# Designing a minibinder for an ArsR family regulator

The target is an ArsR family transcriptional regulator from Heliorestis, or possibly one domain of it.

Target sequence: MKDQELLQILRAVADESRLKILRTLEKRELCNCEITDVFSLRQSTVSHHLKILAEAHLITVRKEGKWNYYQLNHSTLEQLGPSLLQYVSAQIEEKPLCTREC

Starting binder sequence: SSDEYIERAIRLLSRHPAYREKIERVEREGSRAEIIYDLAHSMWEIVEAGGAEEIAEELEEIGPRLIRAAEEEDYGYQDVANFIEDALEIINQ

Predicted structure:
Amino acid sequence: MKDQELLQILRAVADESRLKILRTLEKRELCNCEITDVFSLRQSTVSHHLKILAEAHLITVRKEGKWNYYQLNHSTLEQLGPSLLQYVSAQIEEKPLCTREC
Amino acid sequence: SSDEYIERAIRLLSRHPAYREKIERVEREGSRAEIIYDLAHSMWEIVEAGGAEEIAEELEEIGPRLIRAAEEEDYGYQDVANFIEDALEIINQ
Repeated sequence: MKDQELLQILRAVADESRLKILRTLEKRELCNCEITDVFSLRQSTVSHHLKILAEAHLITVRKEGKWNYYQLNHSTLEQLGPSLLQYVSAQIEEKPLCTREC
Repeated sequence: SSDEYIERAIRLLSRHPAYREKIERVEREGSRAEIIYDLAHSMWEIVEAGGAEEIAEELEEIGPRLIRAAEEEDYGYQDVANFIEDALEIINQ
């Protein structure tokens, strides 16, 4: 996973409403109006959150008639933890750390 | 062209440094449907950020046309309607 992709995903999950949306989608597929009802959010705010999550590939969209149905993208979530750990563990050139309180 | 309102919305949003790059990219790469979607979303974002006075006149004229265009394209109609209708509600408070 590229660093820019990791950052996009991290920005997308760094929001309480979006985390709750993801948790709800773990249970089952939902449409926009169902998400609006559950979270007491304006329809535009839900559309905004879903756009951010979809752009980060955290959810996918299935179109049925005029309705969009959203589902969790498990592949992206499964990669997030390992990718973050890999980023943190990457070798960088460092000076020796001070062992005293600085 | 019959899509002059789309060009007007593009020019309006290109005045904002935060949107210029996004709009140039979607113009270059996006379908008509994707352009309409991103225009509606961007107008809504401006209103949500407190910039309603700056775009109110254009939003009132162009917004309903964007909703109809999204319906014609059968792409993101519900989202476009949500963005525009909620933004218009804020402007008319």

All structures and binding outcomes here are computed predictions, not measurements.

Trial 1. The Y75V+N82F variant shows far better predicted binding than the starting design. In a binder loop, Y75 only grazes the target's K63, whereas the smaller valine settles against it. In binder helix 5, N82 packs against the target's Q43 and S44 and hydrogen-bonds to S47; phenylalanine instead lies against N32 and Q43. Binder residues G76, Y77 and Q78 also gain backbone-to-backbone hydrogen bonds with the target's loop, the first with G65 and the other two with K66. These may explain much of the gain, though neither edit can be credited separately. Both carry forward as the running best.

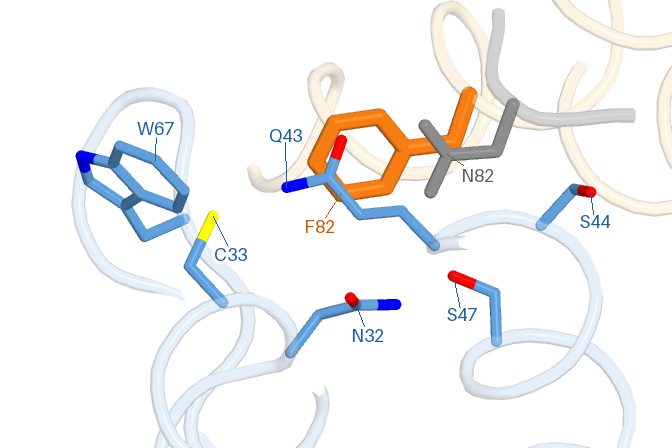
N82F near target N32, Q43, S47 and W67, with the old side chain gray, the new one orange and target residues blue. Dashes in these pictures mark polar contacts in a single prediction; the text goes by what most predictions agree on, which may be fewer bonds.

Trial 2. The G76A variant should bind the target less tightly than the running best. This binder loop position keeps its backbone bond to the target's G65, and the added methyl group touches K63, W67 and N68. Extra contact is not always useful: glycine may allow a close fit or a backbone shape that alanine strains. G76 stays.

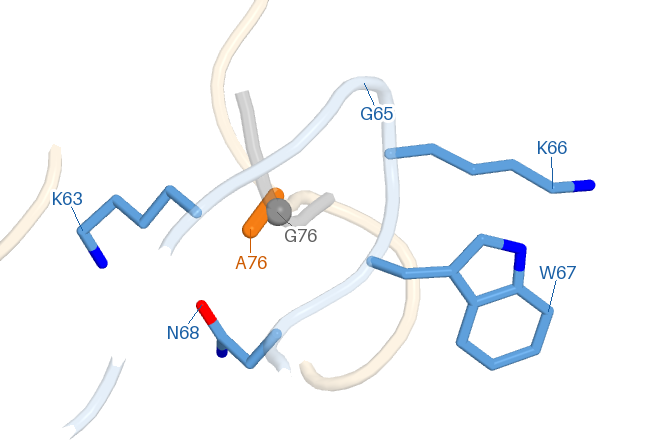
G76A beside target K63, G65, W67 and N68.

Trial 3. With H41E+F83Q, predicted binding deteriorates sharply relative to the running best. H41, in binder helix 3, hydrogen-bonds to the target's H48 and rests against H48 and K51. F83, in helix 5, covers the target's S44, S47 and H48. The variant has no reliable pose, so its contacts are unknown. Replacing both rings with flexible polar side chains probably removes important packing, but either edit could be responsible. Both are dropped.

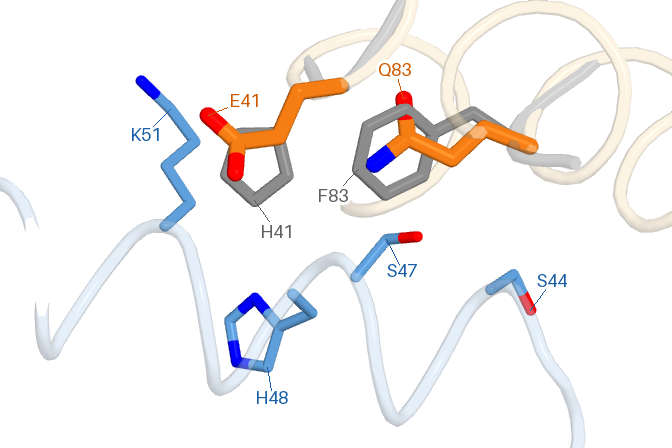
H41E+F83Q overlaid on the earlier pose, near target S44, S47, H48 and K51.

Trial 4. V75F+G76Q seems to hurt modelled binding badly. In the binder loop, F75 fails to keep valine's contact with the target's K63, and Q76 gives up the backbone bond to G65 while only brushing N68 and Y70. Binder Y77 and Q78 lose their bonds to target K66, and binder D79 loses its bond to target N32. Binder D38 also comes near the target's like-charged E55. The added bulk plausibly displaces the loop, and neither edit is kept.

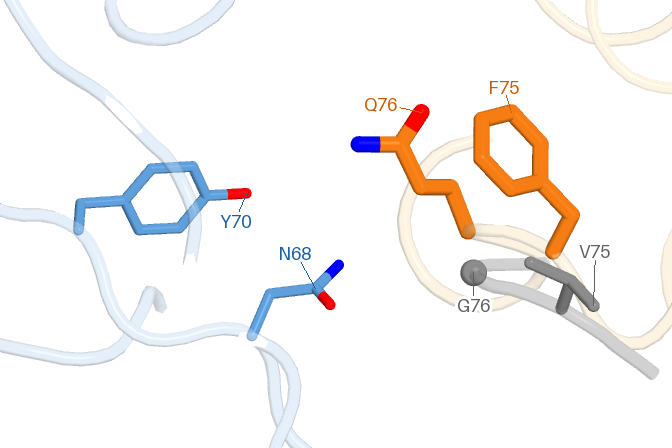
V75F+G76Q near target N68 and Y70, with the old binder overlaid on the new pose.

Trial 5. Against the running best, D79T likely loses on predicted binding. D79, in binder helix 5, hydrogen-bonds to the target's N32, S47, N68 and Y70 and packs against S47. Threonine retains only the N32 and N68 bonds, although binder Y77 gains contact with target G65. A single hydroxyl probably cannot serve this polar cluster as well as the two oxygens of a carboxylate. D79 stays.

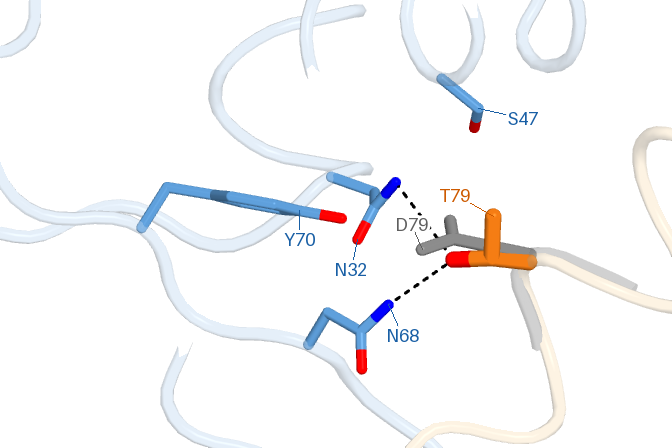
D79T among target N32, S47, N68 and Y70.

Trial 6. W44T looks like a major downgrade in computed binding. The tryptophan, in binder helix 3, spreads across the target's S44, T45 and H48 and hydrogen-bonds to S44. With threonine, no dependable pose emerges. Tryptophan offers a broad surface and a hydrogen-bond donor together, and a short side chain presumably leaves this helical patch uncovered. W44 stays.

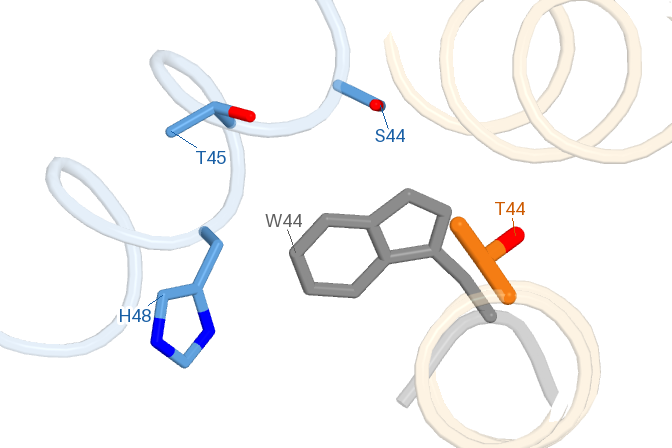
W44T facing target S44, T45 and H48.

Trial 7. The G76D variant shows poorer predicted binding than the running best. Aspartate in the binder loop forms a salt bridge with the target's K63 and a hydrogen bond to N68, but loses glycine's backbone bond to G65. Binder V75 also leaves target K63, and binder Y77 loses both its packing and its backbone bond with target K66. The charge pair apparently does not repay the disturbance to the loop, and the edit is dropped.

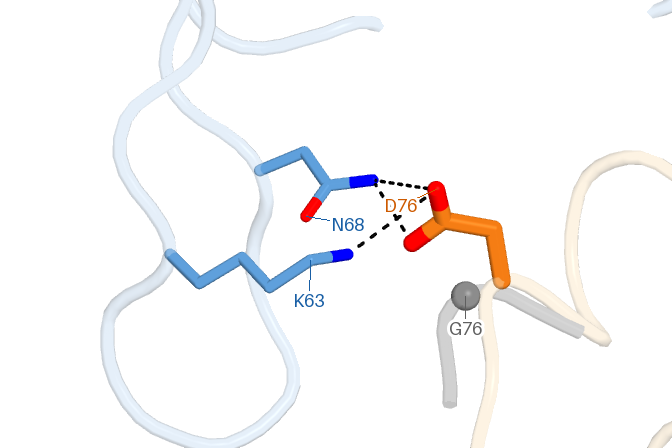
G76D near target K63 and N68, with the old binder overlaid on the new pose.

Trial 8. The G76E variant should bind the target far less tightly than the running best. Glutamate also pairs with the target's K63, but the backbone bonds from binder positions 76, 77 and 78 to target G65 and K66 all disappear. Binder K22 moves away from the like-charged target K51, which is evidently not enough to compensate. As with alanine and aspartate, a side chain here seems to interfere with the close approach glycine permits. G76 stays.

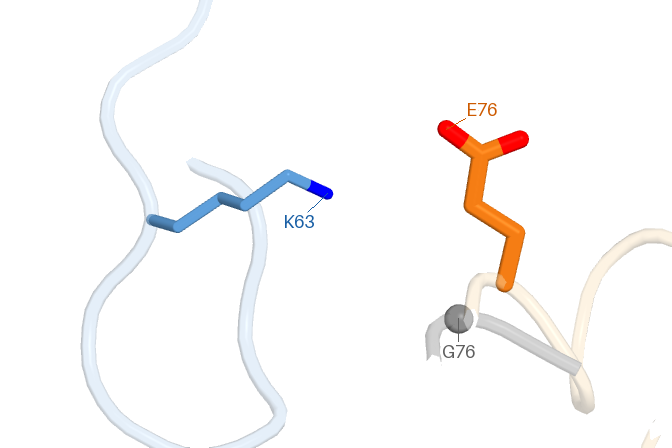
G76E near target K63, with the old binder overlaid on the new pose.

Trial 9. With Y77A, modelled binding deteriorates greatly relative to the running best. Y77, at the start of binder helix 5, packs against the target's K66 and bonds to its backbone; alanine makes no lasting contact. The backbone bonds of binder G76 and Q78 go too, as does the bond from binder D79 to target N32. Alanine has the same backbone groups as tyrosine, so the ring probably helps hold this segment where those bonds can form. Y77 stays.

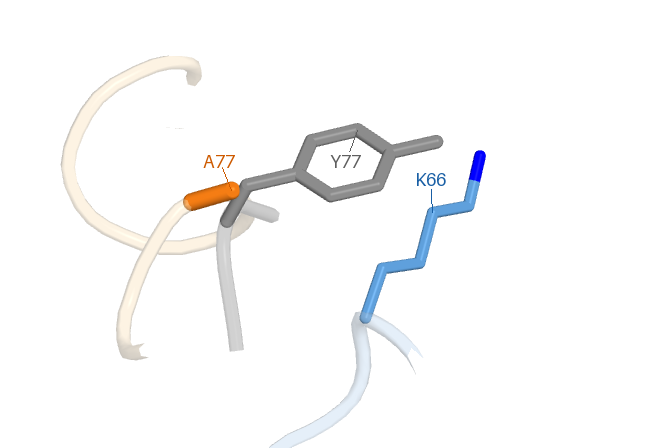
Y77A beside target K66.

Trial 10. G76R+Q78K seems to hurt predicted binding severely. Before the edits, binder G76 bonds to the backbone of the target's G65, while Q78, in helix 5, bonds to the backbone of K66 and packs against K66 and W67. Afterwards the binder cannot be placed with confidence. Crowding at position 76 and added positive charge near the target's K63 and K66 are both plausible causes. Neither edit is kept.

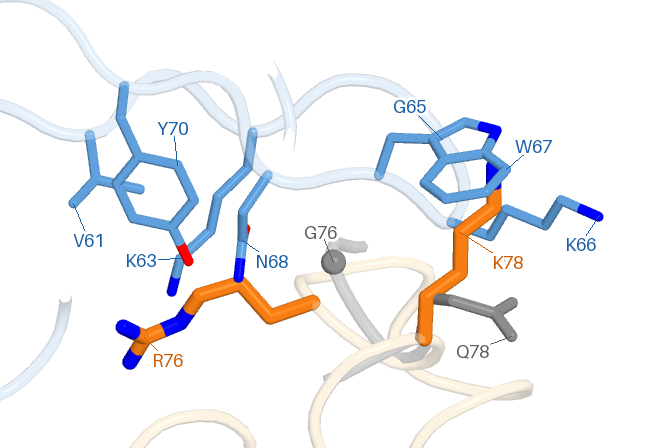
G76R+Q78K overlaid on the earlier pose, near target K63, G65, K66 and W67.

Trial 11. Against the running best, Q78K alone likely loses by a wide margin on computed binding. Again no trustworthy pose emerges, so this edit is enough to produce such a loss without G76R. The binder's neutral glutamine lies against the target's K66 and W67, and a lysine there may be repelled by K66. Q78 stays.

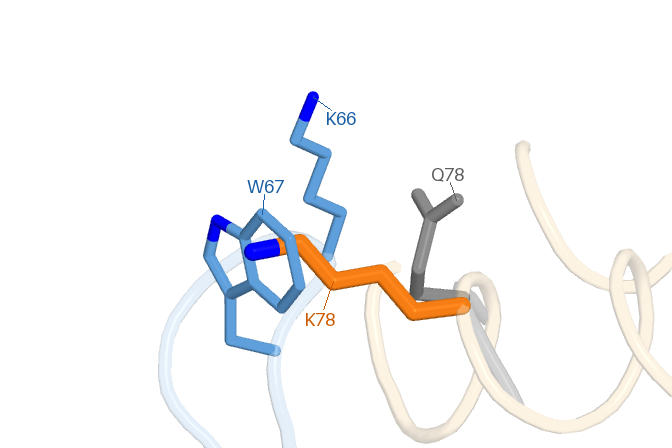
Q78K overlaid on the earlier pose, beside target K66 and W67.

Trial 12. Y37E looks like an upgrade in predicted binding. Tyrosine in binder helix 3 simply rests on the target's K51, while glutamate forms salt bridges with K51 and K63 and hydrogen-bonds to N68. Binder K22 trades its proximity to target K51 for a salt bridge with E55, and binder E45 gains contact with target H48. There are costs: binder D38 approaches target E55, binder D79 loses its bond to target N32, and binder D86 loses its bond to the backbone of target S44. Still, an acid seems well suited between the two lysines, and unlike the acids at position 76, it leaves the loop's backbone bonds intact. Y37E joins the running best.

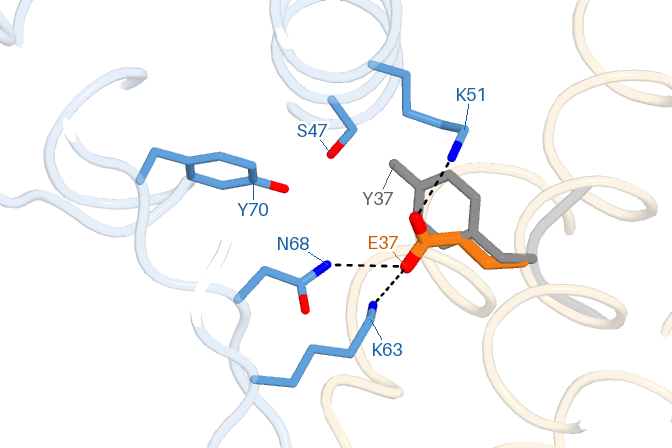
Y37E near target K51, K63 and N68.

Trial 13. The E45R+I46L variant shows essentially unchanged predicted binding. Both positions lie in binder helix 3. Arginine touches the target's H48 just as glutamate does, and neither isoleucine nor leucine at 46 makes steady target contact. The tolerated charge reversal suggests that position 45 does not depend on a charge pair. The running best stands.

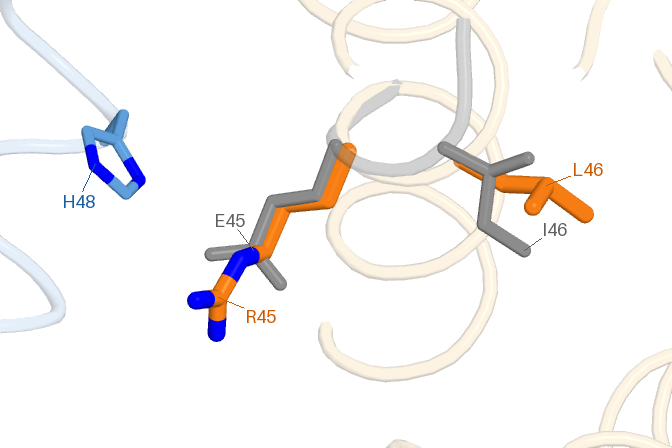
E45R+I46L near target H48.

Trial 14. The K22Q+E89D variant should bind the target less tightly than the running best. In binder helix 2, neutral glutamine loses lysine's salt bridge with the target's E55. In helix 5, aspartate loses glutamate's bridge with the target's R42, probably because it is shorter. Binder E37 also loses its links to target K51 and N68, and binder E45 leaves target H48, although binder D86 regains its bond to the backbone of target S44. The cost cannot be divided between the edits, and both are dropped.

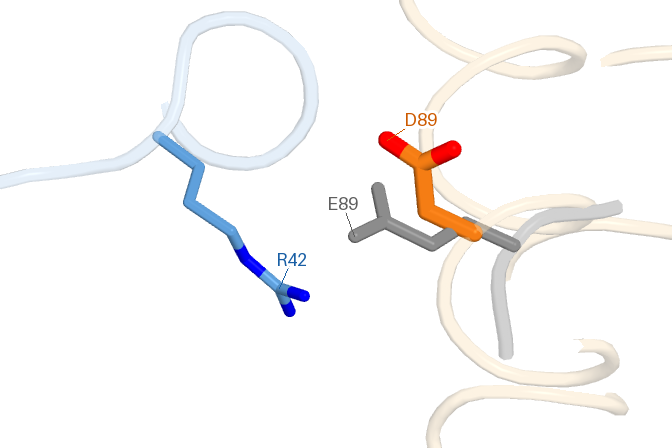
E89D near target R42.

Trial 15. With E45R+A81K, modelled binding stays about level with the running best. Binder R45 again keeps the contact with the target's H48, and position 81, in binder helix 5, has no steady target contact as alanine or lysine. Binder Y77 stops packing against target G65, with no apparent penalty. Neither edit carries forward.

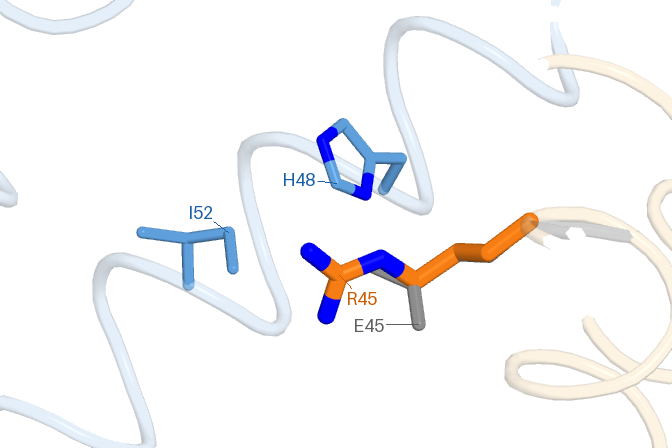
E45R near target H48 and I52.

Trial 16. E45R+E60Q seems neutral for predicted binding. Position 60, in binder helix 4, does not engage the target before or after losing its charge. Binder R45 still touches the target's H48, and binder Y77 again loses its packing against target G65, suggesting that this contact matters little. The running best is unchanged.

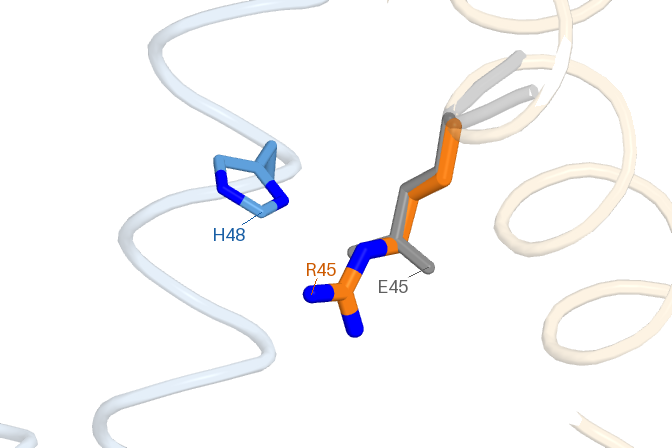
E45R beside target H48.

Trial 17. Against the running best, I84V likely ties on computed binding. Neither side chain at this position in binder helix 5 makes lasting contact with the target, so removing one methylene group probably leaves the interface alone. I84 stays.

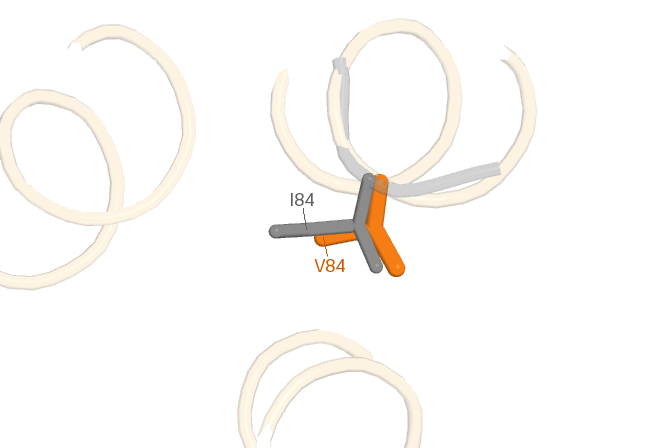
I84V, with no target residue close enough to be drawn.

The best design overall is that of trial 12, carrying Y37E+Y75V+N82F. It has a confidently modelled interface and is predicted to bind far better than the starting design.

Final binder sequence: SSDEYIERAIRLLSRHPAYREKIERVEREGSRAEIIEDLAHSMWEIVEAGGAEEIAEELEEIGPRLIRAAEEEDVGYQDVAFFIEDALEIINQ

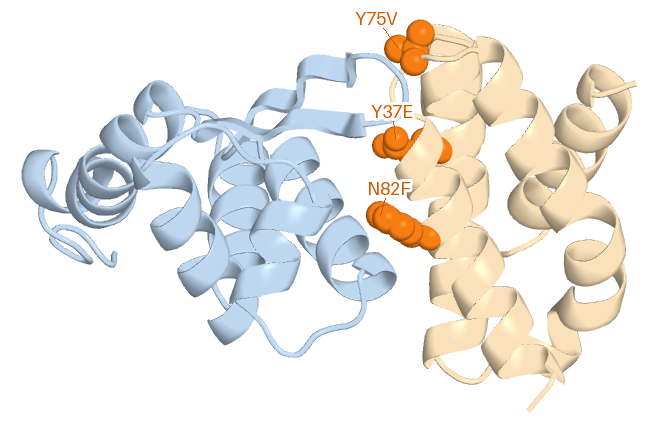
The final complex, with the target pale blue, the binder pale orange and side chains that differ from the start as orange spheres.

Against this target, the predictions favor a binder whose residues 76 to 78 pair backbone to backbone with the target's G65 and K66. That segment does best with glycine at 76, tyrosine at 77 and neutral glutamine at 78. Valine at binder position 75, against target K63, and phenylalanine at 82, against target N32, Q43 and W67, are favored as a pair.

The target's helical surface from S44 to K51 appears to want broad rings: binder W44, supported by H41 and F83, which were changed only together. Around these, the predictions favor well-placed acids: binder D79 bonding to target S47, N68 and Y70, and binder E37 between target K51 and K63. At the edges, binder K22 pairs with target E55, and binder D86 and E89 with target R42, though their individual worth is untested. Binder positions 45, 46, 60, 81 and 84 tolerate the substitutions tried.

The predictions argue against shrinking binder W44 or Y77, replacing D79 with threonine, putting lysine at 78, or adding a side chain at 76, even one that makes a salt bridge.